Interviewer: The target is a DUF1952 domain-containing protein from Anaerolineae.

Target sequence: MMSKTHREILLTGLPRWLVEDYLASLGATLQHGEWVHPKGWRAQVEPAPDYQIGSLRVGQVRLRLHGSPQAVQAAWKALEPKLLRAGG

Starting minibinder: DFARLFRRMRLFLSEEERRRNRHLIDELRRRYREAARERGGDVQINDFWDEHREILSEAFLQAFARALRAQ

Structure prediction before any mutation:
Amino acid sequence: MMSKTHREILLTGLPRWLVEDYLASLGATLQHGEWVHPKGWRAQVEPAPDYQIGSLRVGQVRLRLHGSPQAVQAAWKALEPKLLRAGG
Amino acid sequence: DFARLFRRMRLFLSEEERRRNRHLIDELRRRYREAARERGGDVQINDFWDEHREILSEAFLQAFARALRAQ
Repeated sequence: MMSKTHREILLTGLPRWLVEDYLASLGATLQHGEWVHPKGWRAQVEPAPDYQIGSLRVGQVRLRLHGSPQAVQAAWKALEPKLLRAGG
Repeated sequence: DFARLFRRMRLFLSEEERRRNRHLIDELRRRYREAARERGGDVQINDFWDEHREILSEAFLQAFARALRAQ
């Protein structure tokens, strides 16, 4: 029996298309609204409610990763440097 | 305040990145002021990024997001 896991992160201020560019750069392809990677992880990129800071209204993106623990960890390690440099 | 975040984001750019992005930063400031004037100040930042995607850089967007987090 193969285990599955999930990771999710809320990203503030990054546009959706940049997050999607990161997924594509890892080799994932969009299939029916879900990003699929050959190593077995999948990702969903969804809008989240806006974040208000002072007078600014900032968009948010929810990134969900799922798959085997090994696949999700590999995806996270590849994405984390770019996501942690940004508001996430 | 966009102007404050604009100043703070420069702290997260290298000297080379600041040099390369100087014209971009000036242009985005101009476009933001125009958008804010047209919309009575109600500008959703990610919509603004989408509208000006053709001139944005990854370094700029990451620096801006880091400046948000530092607030």

Designer: All structures here, and all verdicts on binding, are computed rather than measured.

Interviewer: What happens with Asn46Trp and Arg53Ile in the binder?

Designer: Predicted binding is greatly reduced. Asn46 hydrogen-bonds to the backbone of target Leu14 and Gly59, and Arg53 rests on target Trp17. The variant cannot be placed reliably, perhaps because tryptophan crowds that backbone, though either swap could be responsible.

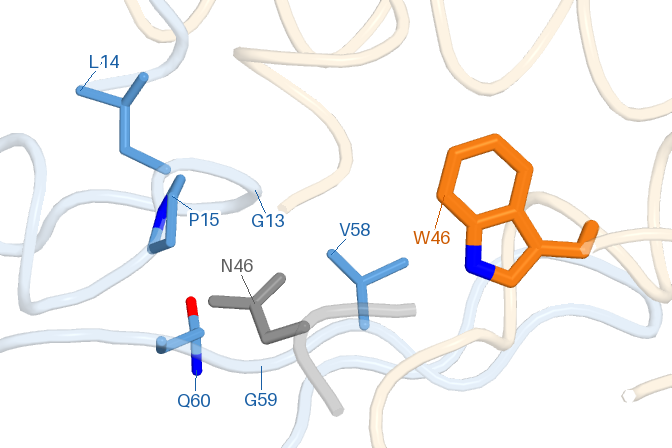
Asn46Trp laid onto the earlier design's pose, with the old side chain gray, the new one orange, and target residues including Leu14 and Gly59 blue. Only one of the repeated predictions is pictured each time, with dashes for its possible hydrogen bonds; some don't hold up in repeat predictions, and the text doesn't count them.

Interviewer: And Phe2Glu with Asp42Thr?

Designer: This variant scores above the start and becomes the current lead. Loop residue 42 trades a salt bridge with target Arg57 for packing against it and Ser55, while position 2 gives up only a glancing contact. Binder Tyr32 and Gly41 also engage target Ser55, suggesting a closer fit there.

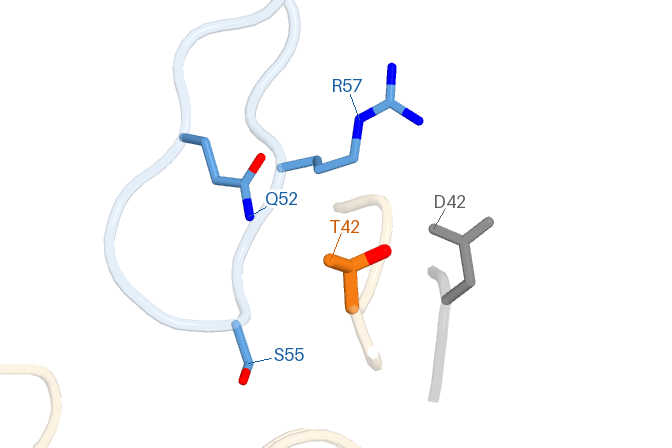
Asp42Thr beside target Gln52, Ser55 and Arg57.

Interviewer: Building on that, what about Arg53Lys and Glu58Leu?

Designer: They are predicted to bind far worse, with no dependable placement. Leucine cannot make Glu58's hydrogen bond to target Tyr22, and lysine lacks arginine's flat end, which may suit target Trp17.

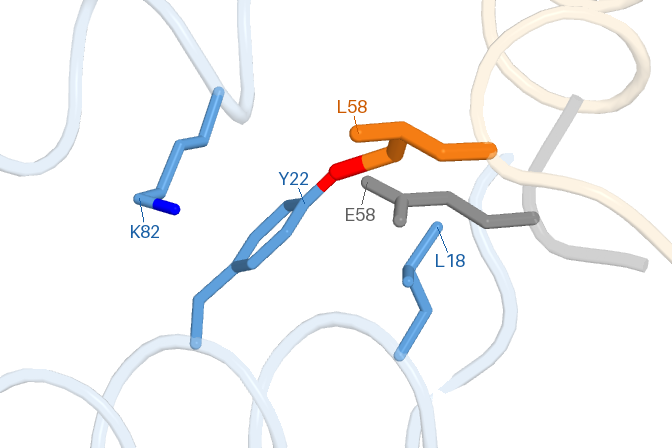
Glu58Leu near target Leu18, Tyr22 and Lys82.

Interviewer: How do Gln62Glu and Arg66Ile fare?

Designer: Far below the current lead. In the fourth helix, Glu62 keeps the hydrogen bond to target Tyr22 but loses the one to the Lys82 backbone, plausibly because glutamate has no hydrogen to donate. Ile66 lies against target Arg85, which Arg66 only grazes.

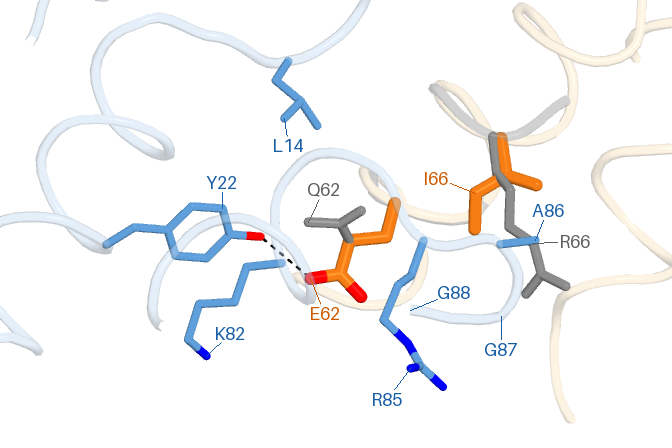
Gln62Glu and Arg66Ile with target Tyr22, Lys82 and Arg85.

Interviewer: What about Tyr32Phe and Phe64Tyr?

Designer: Predicted binding is reduced. Without its hydroxyl, residue 32 loses a hydrogen bond to the target's Ser55 backbone. With an added hydroxyl, residue 64 only brushes target Gly13 and Val58, where phenylalanine packs.

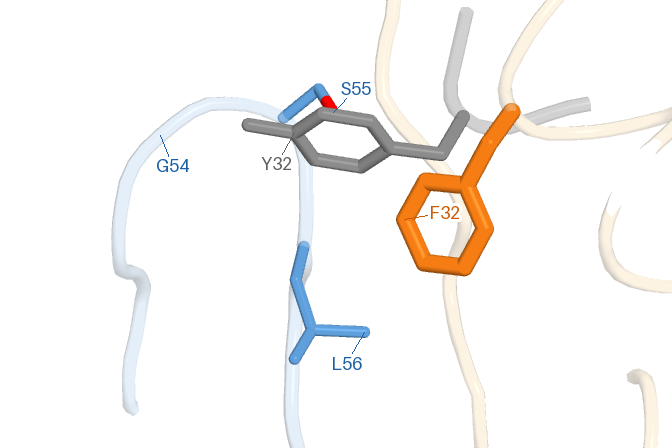
Tyr32Phe beside target Gly54, Ser55 and Leu56.

Interviewer: And Gln44Asp with Ala65Gln?

Designer: The pair scores below the current lead. Asp44 exchanges a hydrogen bond to target Asp50 for a salt bridge with Arg57, and Gln65 reaches the target's Leu83 backbone but leaves Gly13. Binder Asn46 also loses its bond to target Gly59, so the losses may outweigh the gains.

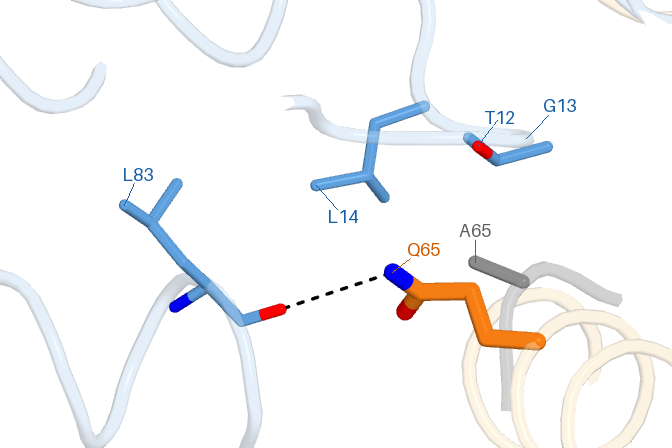
Ala65Gln among target Gly13, Leu14 and Leu83.

Interviewer: What do Gln62Arg and Arg66Glu do?

Designer: They sharply reduce predicted binding. Glu66 bonds to the backbone of target Arg85, but Arg62 loses glutamine's hydrogen bonds and brings a positive charge close to that same arginine, which probably repels it.

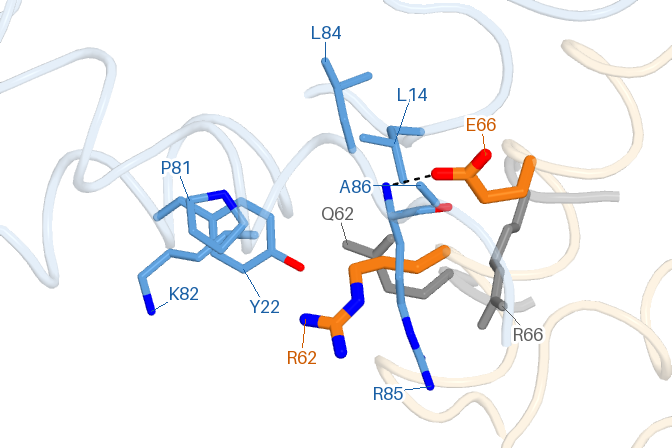
Gln62Arg and Arg66Glu near target Tyr22, Lys82 and Arg85.

Interviewer: Suppose Gln62Arg comes with Phe64Gly instead?

Designer: That also scores far below the current lead. Arg62 now bonds to the target backbone at Pro81, Lys82 and Ala86, yet still misses Tyr22. Glycine removes the ring that covers target Gly13 and Val58, and may also loosen the binder's helix.

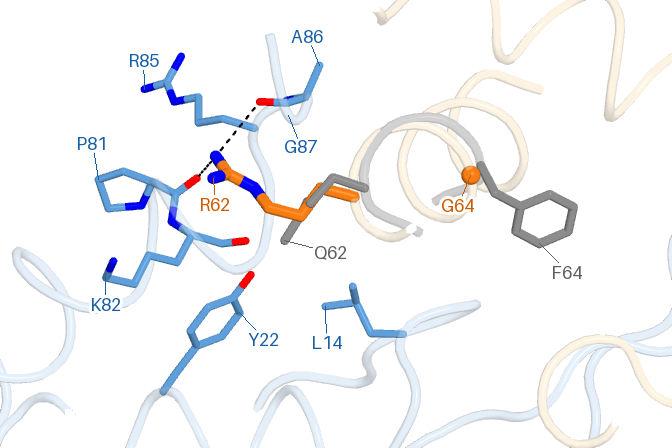
Gln62Arg and Phe64Gly with target Pro81, Lys82 and Ala86.

Interviewer: How about Gly41Tyr and Ala65Val?

Designer: The variant is predicted to bind worse. Tyr41 loses the backbone hydrogen bond to target Ser55, possibly because the loop needs glycine's flexibility to make it. Val65 adds contact with target Ala86, but binder Leu61 comes away from target Trp17 and Leu18.

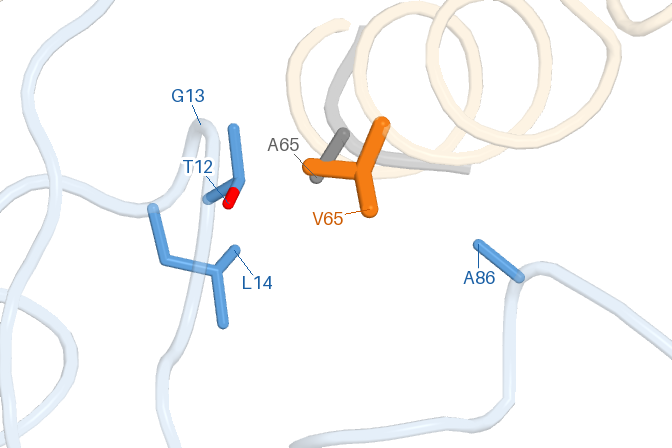
Ala65Val beside target Gly13, Leu14 and Ala86.

Interviewer: And two aspartates, Thr42Asp and Gln44Asp?

Designer: Predicted binding is greatly reduced. Both form salt bridges with target Arg57, but Asp44 sits near the target's negative Asp50, and hydrogen bonds to the target backbone at Gly13 and Gly59 disappear. Pairing with one charge apparently cannot make up for disturbing its surroundings.

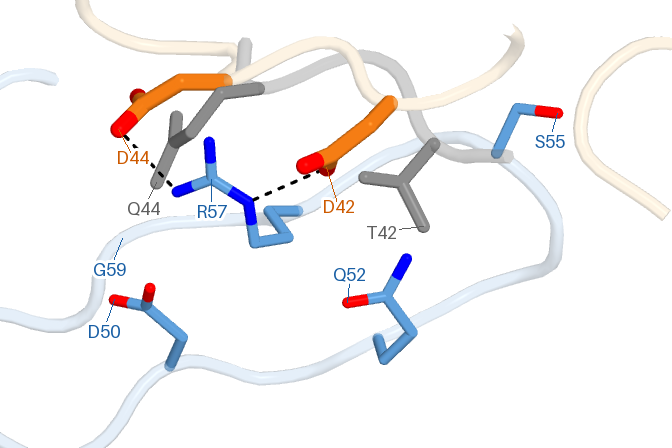
Thr42Asp and Gln44Asp near target Asp50, Ser55 and Arg57.

Interviewer: What comes of Gly41Arg with Phe64Tyr?

Designer: It scores below the current lead. Arg41 makes no lasting contact, forfeiting the bond to target Ser55, and Tyr64 keeps target Gly13 but loses Val58. Both Tyr64 variants fall behind, hinting that a hydroxyl suits this nonpolar patch poorly.

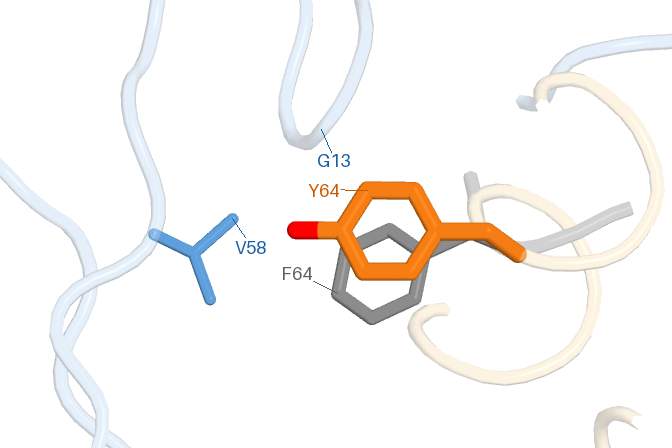
Phe64Tyr beside target Gly13 and Val58.

Interviewer: What about Ile45Leu and Glu58Asp?

Designer: Predicted binding is reduced. Leu45 keeps isoleucine's contacts with target Arg57 and Val58. Asp58 still touches target Tyr22 but loses the hydrogen bond, perhaps being too short. A new salt bridge from binder Arg53 to target Asp21 does not rescue the pair.

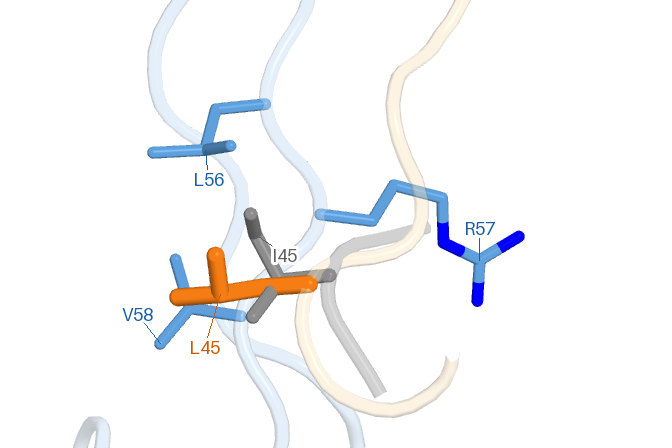
Ile45Leu alongside target Leu56, Arg57 and Val58.

Interviewer: And Tyr32Leu with Arg37Ala?

Designer: Predicted binding is improved, making this the current lead. In the second helix, Leu32 still packs against target Ser55 and Leu56, while position 37 has no stable contact before or after. Binder residues 32 and 41 lose their hydrogen bonds to target Ser55, but Glu2 now bonds to the target backbone there and at Leu56, which may compensate.

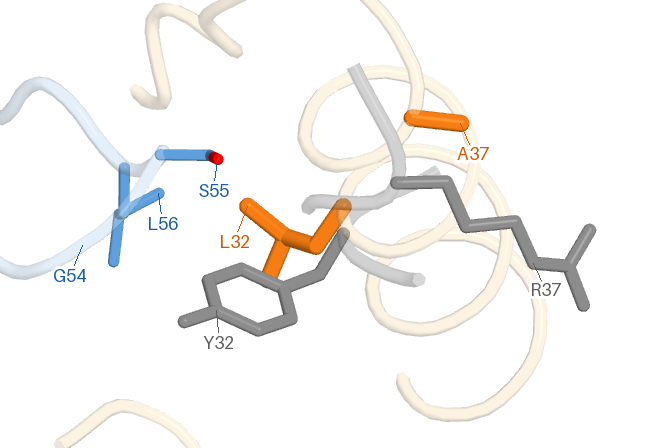
Tyr32Leu and Arg37Ala with target Gly54, Ser55 and Leu56.

Interviewer: From there, how do Phe12Gln and Ile45Glu fare?

Designer: They score far below the current lead. Position 12 has no lasting target contact either way. Glu45 gains a bond to the target's Gly59 backbone, but binder Asn46 loses its own, and isoleucine's packing against target Leu56 is gone. Placing a charge against nonpolar side chains is probably costly.

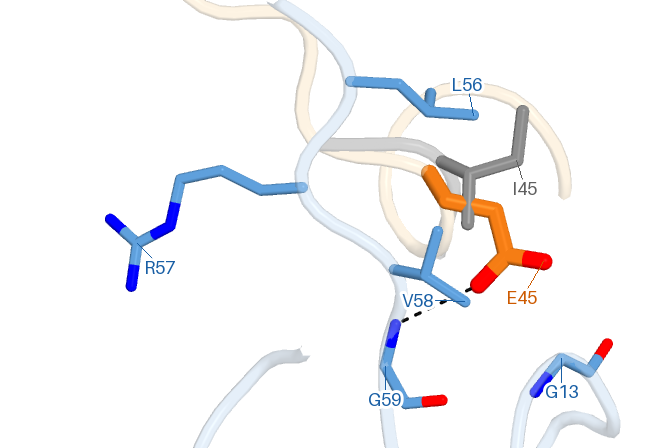
Ile45Glu near target Leu56, Val58 and Gly59.

Interviewer: What about Gln44Tyr and Arg53Met?

Designer: The variant is predicted to bind far worse, and its position on the target is uncertain. The swaps remove the amide that bonds to target Asp50 and the arginine lying on target Trp17. All three replacements of Arg53 leave the placement unresolved, though each has a companion swap.

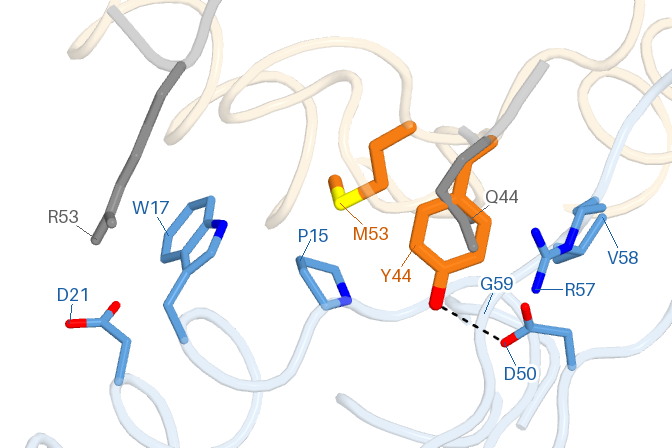
Gln44Tyr and Arg53Met with target Trp17, Asp50 and Arg57.

Interviewer: And Gln62His with Leu68Met?

Designer: This pair is predicted to bind better and becomes the current lead. His62 keeps the hydrogen bonds to target Tyr22 and the Lys82 backbone, drops one to Arg85, and adds packing against Leu14, Tyr22 and Leu83. Binder Glu58 gains a salt bridge with target Arg85. Met68 touches the same residues as leucine, so histidine seems the likelier cause, although the swaps are not separated.

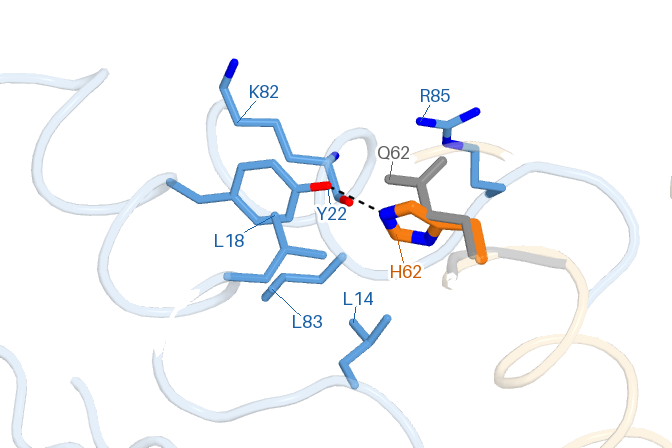
Gln62His among target Leu14, Tyr22, Lys82, Leu83 and Arg85.

Interviewer: On that design, what do Gln44Arg and Trp49Phe do?

Designer: They reduce predicted binding. Arg44 forms a salt bridge with target Asp50 but also approaches the positive Arg57. Phe49 still rests on target Pro15, yet lacks the ring NH that lets tryptophan bond to the Gly13 backbone.

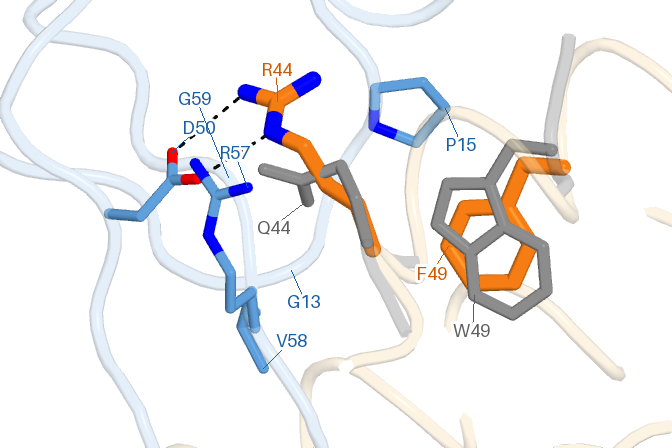
Gln44Arg and Trp49Phe near target Gly13, Pro15, Asp50 and Arg57.

Interviewer: How about His62Ile and Met68Leu?

Designer: That variant scores far below the current lead. Position 68 keeps its contacts, but Ile62 merely skims target Leu14 and Tyr22, and its side chain cannot hydrogen-bond. Since earlier leads carry Leu68, isoleucine is the more probable cause.

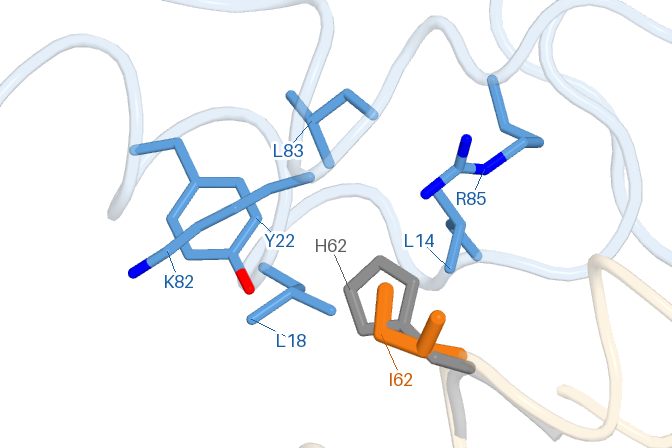
His62Ile beside target Leu14, Tyr22 and Lys82.

Interviewer: And Glu58Gln with His62Phe?

Designer: Predicted binding is greatly reduced. Phe62 packs against target Leu14, Leu18, Lys82 and Leu83, and Gln58 against Leu18. However, the hydrogen bonds to target Tyr22 and Lys82 vanish, as does the salt bridge with Arg85. Packing alone appears insufficient here.

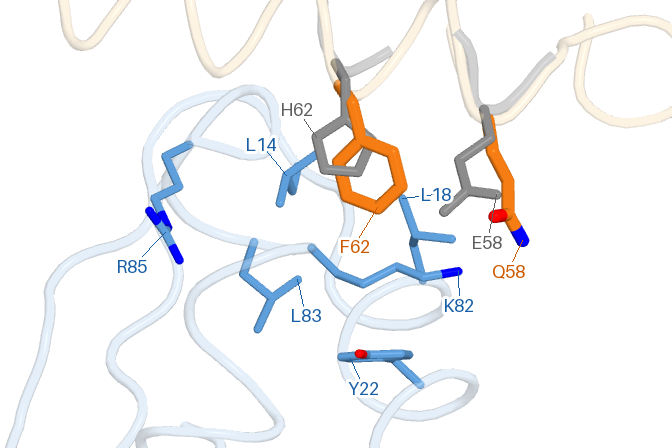
His62Phe and Glu58Gln with target Leu18, Tyr22, Lys82 and Arg85.

Interviewer: Which design comes out best overall?

Designer: The one carrying Phe2Glu, Tyr32Leu, Arg37Ala, Asp42Thr, Gln62His and Leu68Met. It is predicted to bind far better than the start, with a confidently modelled interface.

Final sequence: DEARLFRRMRLFLSEEERRRNRHLIDELRRRLREAAAERGGTVQINDFWDEHREILSEAFLHAFARAMRAQ

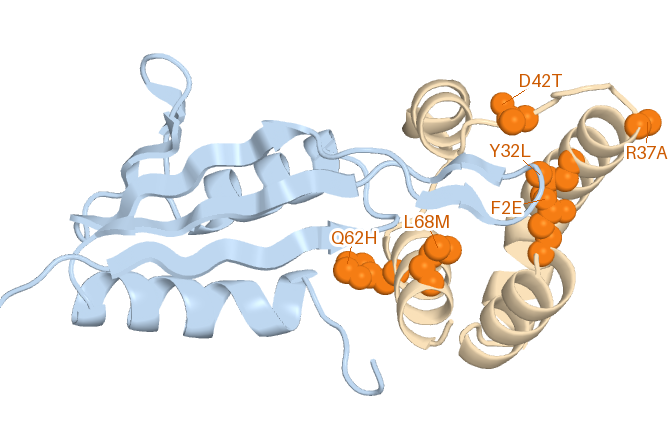
The whole final complex, with the target pale blue, the binder pale orange, and side chains that differ from the start as orange spheres.

Interviewer: So what does this target want from a binder?

Designer: Because the swaps come in pairs, single-position preferences are inferences. Along target Ser55 to Gly59, the predictions favor backbone pairing through binder Val43 and Ile45, nonpolar packing from Leu32 and Ile45, and neutral polar side chains at 42, 44 and 46. Binder Glu2 adds hydrogen bonds to that backbone.

Around target Gly13 to Trp17, they favor keeping binder Trp49 and Asp50 for hydrogen bonding, and Arg53 and Leu61 for packing. Binder Phe64 and Met68 give nonpolar cover to target Val58, with a small alanine at 65. Near target Tyr22 and Arg85, they favor a long acidic side chain at binder position 58 and histidine at 62, which both packs and hydrogen-bonds.

In the binder, the predictions argue against either charge at 44, an acid at 45, replacing Arg53, charged or purely nonpolar residues at 62, and tyrosine or glycine at 64. They also disfavor adding salt bridges at the expense of hydrogen bonds to the target's backbone.